Edits to an antibody Fv against a Vibrio SDR oxidoreductase

The starting design is a 238-residue antibody Fv, modelled against the helices, strands and loops of a sequence from a Vibrio SDR family NAD(P)-dependent oxidoreductase. Every structure and binding outcome here comes from computation, not experiment.

Target sequence: MIVITGASSGLGAELAKLYDAEGKATYLTGRSESKLSTVTNCLSNNVGYRACDLASHQEVEQLFEQLDSIPSTVVHSAVCGFLS

Starting design: VH: QVQLVQSGAEVKKPGASVKVSCKASGYTFTDERISWVRQAPGQGIEWMGWISPYAGKTNYAQKVQGRVTMTTDRSTSTAYMDLRSLRSDDTAVYYCARDNREKSDGFYYPWAIDVWGQGTTVTVSS VL: DVVMTQSPLSLPVTLGQPASISCRSSQSLLEFFSDSALNWFQQRPGQSPRRLIYKASERDSGVPDRFSGSGSGTDFTLKISRVEAEDVGFYYCMQRLVGLLTFGGGTKVEIK

In silico complex, binder last:
Amino acid sequence: MIVITGASSGLGAELAKLYDAEGKATYLTGRSESKLSTVTNCLSNNVGYRACDLASHQEVEQLFEQLDSIPSTVVHSAVCGFLS
Amino acid sequence: QVQLVQSGAEVKKPGASVKVSCKASGYTFTDERISWVRQAPGQGIEWMGWISPYAGKTNYAQKVQGRVTMTTDRSTSTAYMDLRSLRSDDTAVYYCARDNREKSDGFYYPWAIDVWGQGTTVTVSS
Amino acid sequence: DVVMTQSPLSLPVTLGQPASISCRSSQSLLEFFSDSALNWFQQRPGQSPRRLIYKASERDSGVPDRFSGSGSGTDFTLKISRVEAEDVGFYYCMQRLVGLLTFGGGTKVEIK
């Protein structure tokens, strides 16, 4: 699973589309729930999204606590890696 | 109350095409996908594909790839399934279904079929 | 591809007795904190399917509480605690992994 931060628009949204076209499962986060919903609506392999204020330490901590039990690669809009 | 109302029964010859309509009401049409499935007489249910009305994105099952086109009309909240080059083994009841996101604690949004149309019988015979 | 295997294919039951239907997937359906992306549908004779259970165990609105779903991962069960005459028909499990939907082969429930 690929977790993409900053995925509401711009580079993050385009990365989500590229990973989806490769058949990768994606999970998106960013500030705008409505933009995340729009981006994910056209993705074939999206598994979810969550609005998160990435400037909020508490919200970021809560998000990644929920994600810890799942093998994931985290992409911060400009950096890509893979996990198993 | 969410409703999907389908067009009426069709009888076709082999080699023809059929276009089934599915009018949605009771929800925001562009928020959810529409899946199409079929059920041949005495058989189980076979998924044919989905369409996202927001962007027109489609995903077709391999068995019907190349013969099916799914479209939507946002102004009428209507989905369409066009199946070409009909064969006798395409005889089935065709269903549209709302393919929505089920929330789980706000983190996991699986797509799932929740509401079905009444079905459209398509008979393909020589 | 995910293969969904239902058993039994035919289930004759006595009115008022329990019924149990099994569904097994070829791959785990667990994803991301949620229970499995597994649904159960009922199709009465001459009708379109209706959803009974979603997320393996959540009853849909208006579904009698004699229907219950259980299981996770690869093994799932639909139970009817006391079968009524209106429960006759076909029951299907359906899985959703990312991008794919597949149905089980169905189980015919009939009164003997």

Binder residues are marked HC (heavy chain) or LC (light chain), and unmarked residues belong to the target. Numbering is sequential along each chain and follows no antibody scheme.

CDR-H1 and CDR-H2 meet the target from T38 to S44, where a helix runs into a loop. CDR-H3 reaches the strand residues Y27, Y49 and R50. In CDR-L1, HC-adjacent space is covered by LC F32 and LC F33, which lie on a largely nonpolar patch of M1, V47, Q66, L67 and I70, while CDR-L3 touches S44 and N45. Each mutant is compared with the parent, meaning the best design so far.

The first mutant combines HC Y108R, LC F33Y and LC V98W. In the parent, HC Y108 grazes V47, LC F33 rests on Q66, L67 and I70, and LC V98 lies against N45. Were the binder to take on these edits, the predicted result would be weaker binding. The mutant cannot be placed reliably on the target, so no contacts explain the loss, and the parent stands.

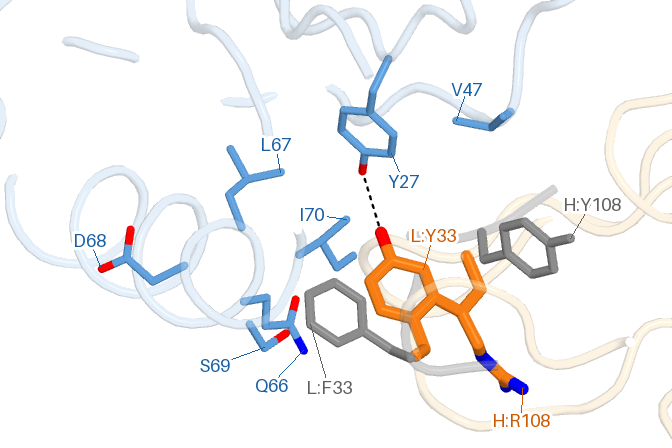
LC F33Y and HC Y108R near Y27, V47, Q66, L67 and I70, with old side chains gray, new ones orange and target residues blue. In every panel, a dashed line is a polar contact in that particular model; the discussion ignores those that don't recur across predictions.

HC W50H, HC K57T and LC F33L shrink side chains that touch S44, C42 and the Q66, L67 and I70 patch, respectively. So edited, the binder is expected to bind less readily. Its position on the target is uncertain. Lost packing across separate loops is a plausible cause, though no single edit can be blamed.

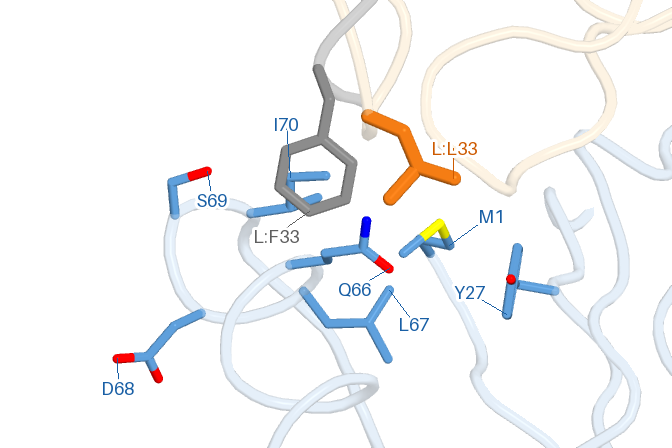
LC F33L beside M1, Y27, Q66, L67 and I70.

LC E31R replaces a residue with no consistent target contact, and LC V98K replaces the valine against N45. Modelled engagement of the target by this double mutant wanes. Both edits make the light chain more positive, but without a dependable structure the role of charge remains open.

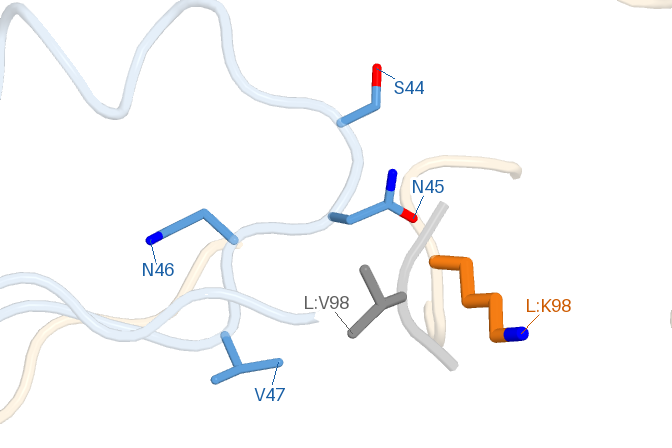
LC V98K beside the target loop from S44 to V47.

LC G99T adds a side chain to a glycine that shares a main-chain hydrogen bond with S44. The computed call is that binding is about flat, and the edit is not kept. The threonine rests against S44 and the hydrogen bond is gone, so the new packing may roughly offset the lost bond.

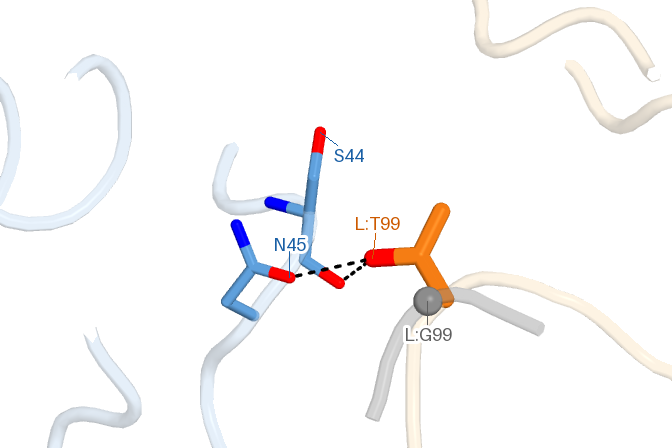
LC G99T beside S44 and N45.

The next mutant carries HC W50S, HC R101T and HC Y109I. HC W50 lies on S44, HC R101 hydrogen-bonds to T40 and the S37 backbone, and both HC R101 and HC Y109 touch Y49. By prediction, the set probably impairs binding. No clear binding mode emerges. The smaller replacements may fall short of the surface that the original residues reach.

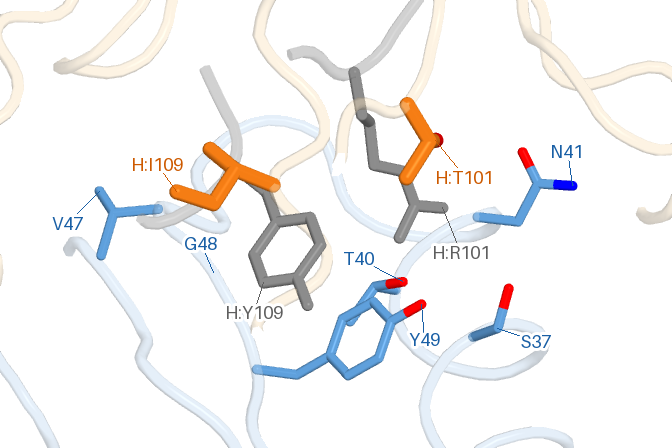
HC R101T and HC Y109I near S37, T40, N41 and Y49.

HC S52R, HC Y54L and HC F107N come together. HC S52 hydrogen-bonds to N41, HC Y54 covers T38, and HC F107 lies against R50 and Q66 while its backbone bonds to Y27. Were the binder to adopt all three, the expected result would be a loss of binding. The modelled complex is too uncertain to show which edit is responsible.

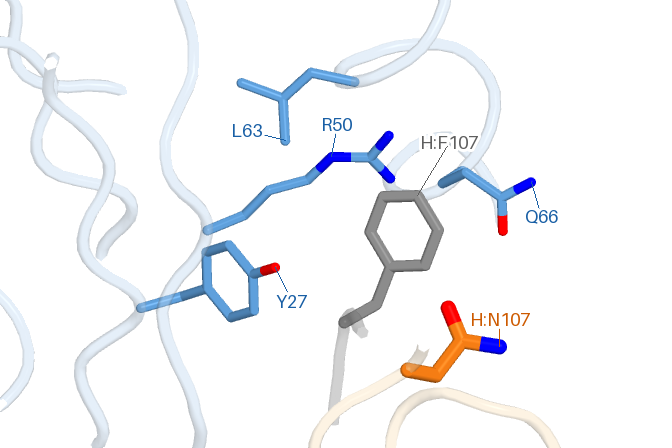
HC F107N near Y27, R50, L63 and Q66, with the mutant laid onto the parent's pose.

HC F107N is then made alone, replacing the ring that lies against R50 and Q66. With this edit, the binder is predicted to bind more readily, and the mutant becomes the parent. The asparagine hydrogen-bonds to Y27 and still touches R50. Elsewhere, HC K57 gains a salt bridge with D20, and LC F33 leaves L67 and I70. A small neutral amide plausibly suits these polar neighbours better than a phenyl ring. The preceding loss therefore seems to involve HC S52R, HC Y54L or both.

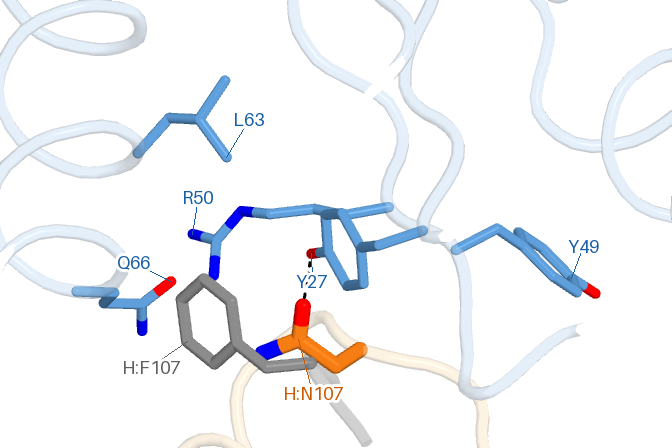
HC F107N among Y27, Y49, R50, L63 and Q66.

LC G99T is made on the new parent, where the glycine only brushes S44. Predicted engagement persists essentially unchanged, and glycine stays. The threonine also just skims S44, while LC F33 regains L67 and LC V98 loses N45. This position appears to accept either residue.

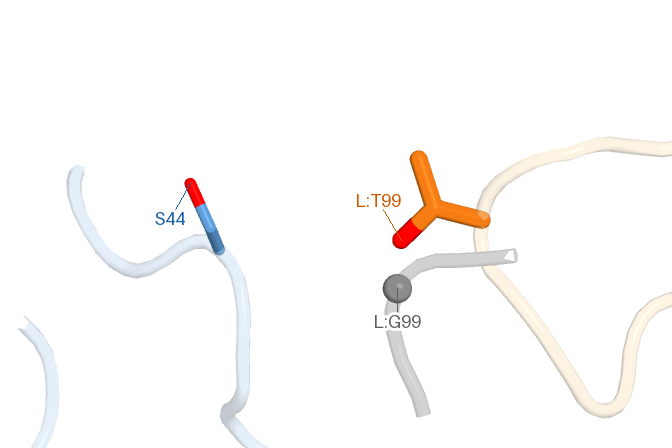
LC G99T beside S44.

HC K103R and HC N107D alter a lysine that grazes E33 and the asparagine that bonds to Y27 and touches R50. The computed call for the pair is that binding is down. No reliable placement is available to explain it. Aspartate might seem suited to R50, but it lacks the amide's hydrogen-bond donor, and its effect cannot be separated from that of the arginine edit.

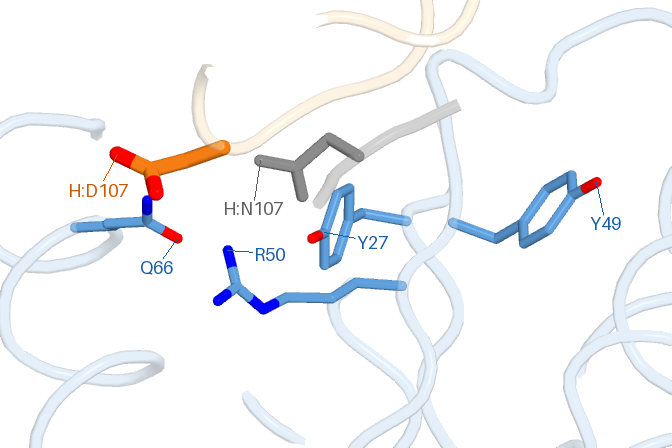
HC N107D near Y27, Y49, R50 and Q66, with the mutant laid onto the parent's pose.

HC G106Y puts a ring on a glycine in slight contact with Y49 and R50. In the model, this probably impairs binding. The tyrosine lies on Q66 and bonds through its backbone to Y27 and Q66, and HC Y109, HC W111 and LC F33 gain packing. However, HC N107 loses its bond to Y27, and HC Y108 loses both its bond to E33 and its packing there. The bulk seems to rearrange CDR-H3 at a cost the new contacts do not repay.

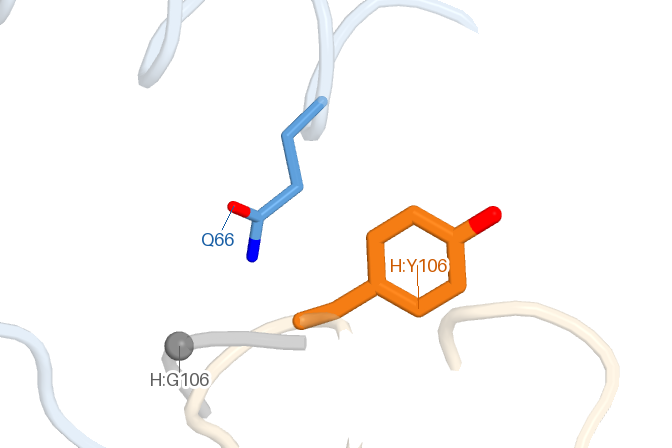
HC G106Y beside Q66, with the parent laid onto the mutant's pose.

HC Y54L and HC N107K replace the ring over T38 and the amide bonded to Y27. Were the binder to take on both, predicted binding would fall. The mutant has no well-defined position on the target. A lysine near R50 could be repelled, but HC Y54L also appears in an earlier weakened mutant and may contribute.

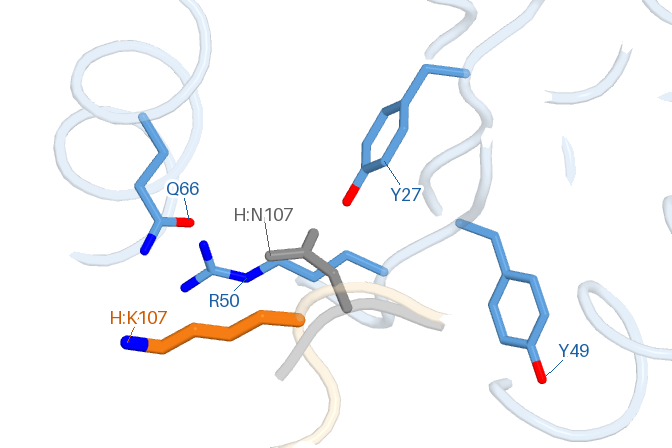
HC N107K near Y27, Y49, R50 and Q66.

HC A55Y enlarges a residue that hardly reaches C42, and LC F33S shrinks one that now rests on Y27 and Q66. Carrying both, the binder is expected to bind less readily. The tyrosine covers T38 and C42, and HC N107 gains a bond to Q66, but the serine only brushes Q66 and I70. Losing the light-chain ring may outweigh these gains, though neither edit is tested alone.

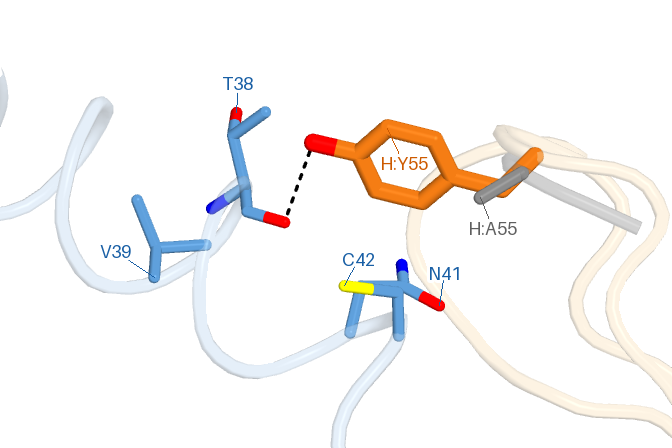
HC A55Y beside T38, V39, N41 and C42.

The next mutant combines HC R101Y, HC Y108F and LC V98K. In the parent, HC R101 hydrogen-bonds to S37 and T40. HC Y108 lies against E33 and Y49, bonding to the former and pairing backbones with the latter, and LC V98 touches N45 and V47. Modelled engagement intensifies greatly, and all three edits pass into the parent.

HC Y101 lies across T40, N46 and Y49 and hydrogen-bonds to N46. HC F108 gives up the E33 bond but keeps its packing and backbone pairing, while LC K98 scarcely meets N45. HC N107 gains a bond to Q66, and LC F32 reaches A25. The broad fit of the new tyrosine is a plausible source of the gain, but the credit belongs to the set.

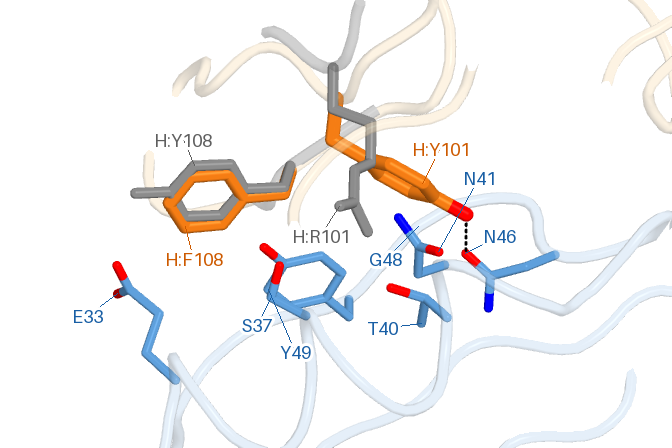
HC R101Y and HC Y108F among E33, S37, T40, N46 and Y49.

HC K57V and LC F32Y change a lysine lying against C42 and a ring covering M1, A25, V47 and I70. The computed call is that binding is up, and both edits are carried forward. The valine keeps C42, the tyrosine keeps all but I70, and HC Y101 adds a bond to the T40 backbone. Valine may supply similar packing with less flexibility to lose, although the edits are not tested separately.

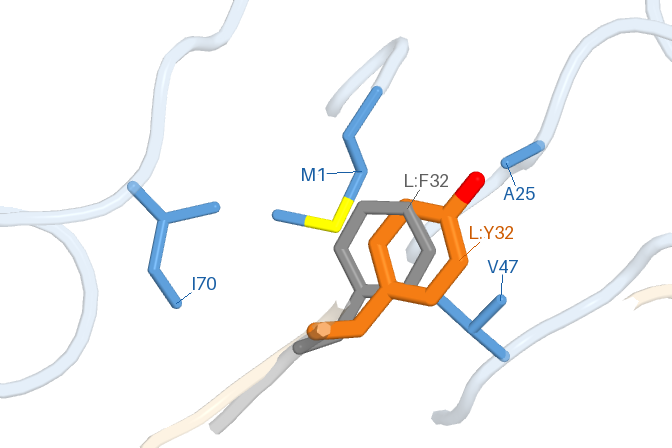
LC F32Y beside M1, A25, V47 and I70.

HC S52A, HC A112G and LC R96H follow. HC S52 hydrogen-bonds to the N41 backbone, and the other two make no lasting target contact. By prediction, the set probably impairs binding severely. The complex cannot be modelled with confidence. Alanine lacks the hydroxyl that bonds to N41, but the other edits could also unsettle the binder's own loops.

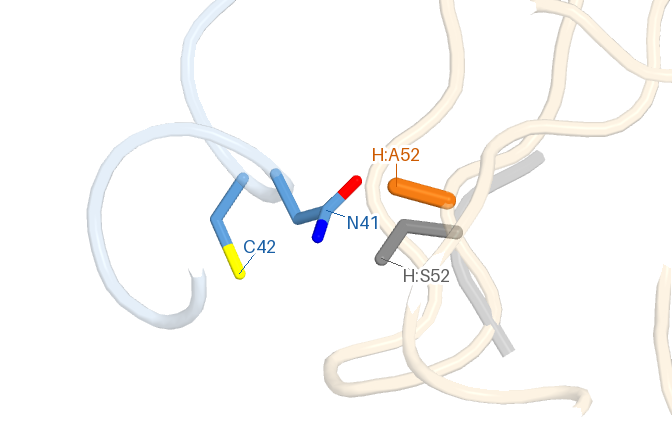
HC S52A near N41 and C42, with the mutant laid onto the parent's pose.

HC Y101L replaces the tyrosine that spans T40, N46 and Y49 and bonds to N46 and the T40 backbone. Were the binder to take on this edit, the predicted result would be a large loss of binding. Leucine retains only the Y49 contact. Because the edit is made alone, it suggests that hydrophobicity is not enough here and that the ring's reach, its hydroxyl or both matter.

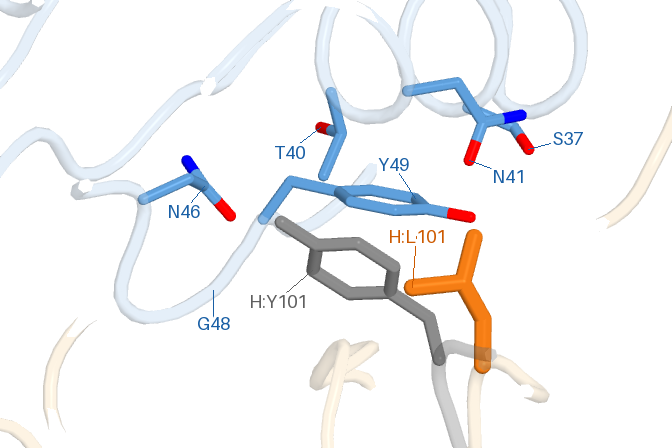
HC Y101L among S37, T40, N41, N46 and Y49.

The best design overall carries HC K57V, HC R101Y, HC F107N, HC Y108F, LC F32Y and LC V98K. Its interface is confidently modelled, and its predicted binding is far better than that of the starting design.

Final design: VH: QVQLVQSGAEVKKPGASVKVSCKASGYTFTDERISWVRQAPGQGIEWMGWISPYAGVTNYAQKVQGRVTMTTDRSTSTAYMDLRSLRSDDTAVYYCARDNYEKSDGNFYPWAIDVWGQGTTVTVSS VL: DVVMTQSPLSLPVTLGQPASISCRSSQSLLEYFSDSALNWFQQRPGQSPRRLIYKASERDSGVPDRFSGSGSGTDFTLKISRVEAEDVGFYYCMQRLKGLLTFGGGTKVEIK

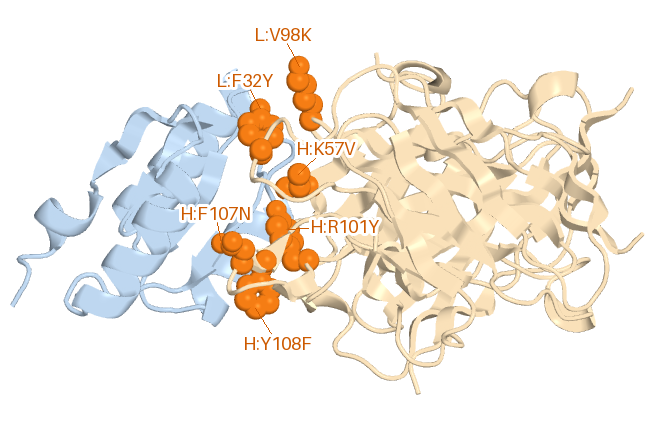
The whole final complex, with the target pale blue, the binder pale orange and side chains that differ from the start as orange spheres.

Against this target, the predictions favor an interface centred on CDR-H3. They prefer tyrosine at HC 101 to pack and hydrogen-bond among T40, N46 and Y49, and a neutral amide at HC 107 to bond with Y27 and Q66. Glycine fares better than tyrosine at HC 106. These three preferences rest on single edits.

Less directly, the predictions favor an aromatic residue at HC 108 whose backbone pairs with Y49, and rings at LC 32 and LC 33 over M1, A25, Y27, V47 and I70. In CDR-H2 they favor keeping HC W50 on L43 and S44, HC S52 bonded to N41 and HC Y54 on T38, with valine sufficient at HC 57 against C42. They argue against leucine at HC 101 and a bulky ring at HC 106 and, on the weaker evidence of combined edits, against charge at HC 107, replacing HC S52, or shrinking the rings at HC 50, HC 54 and LC 33.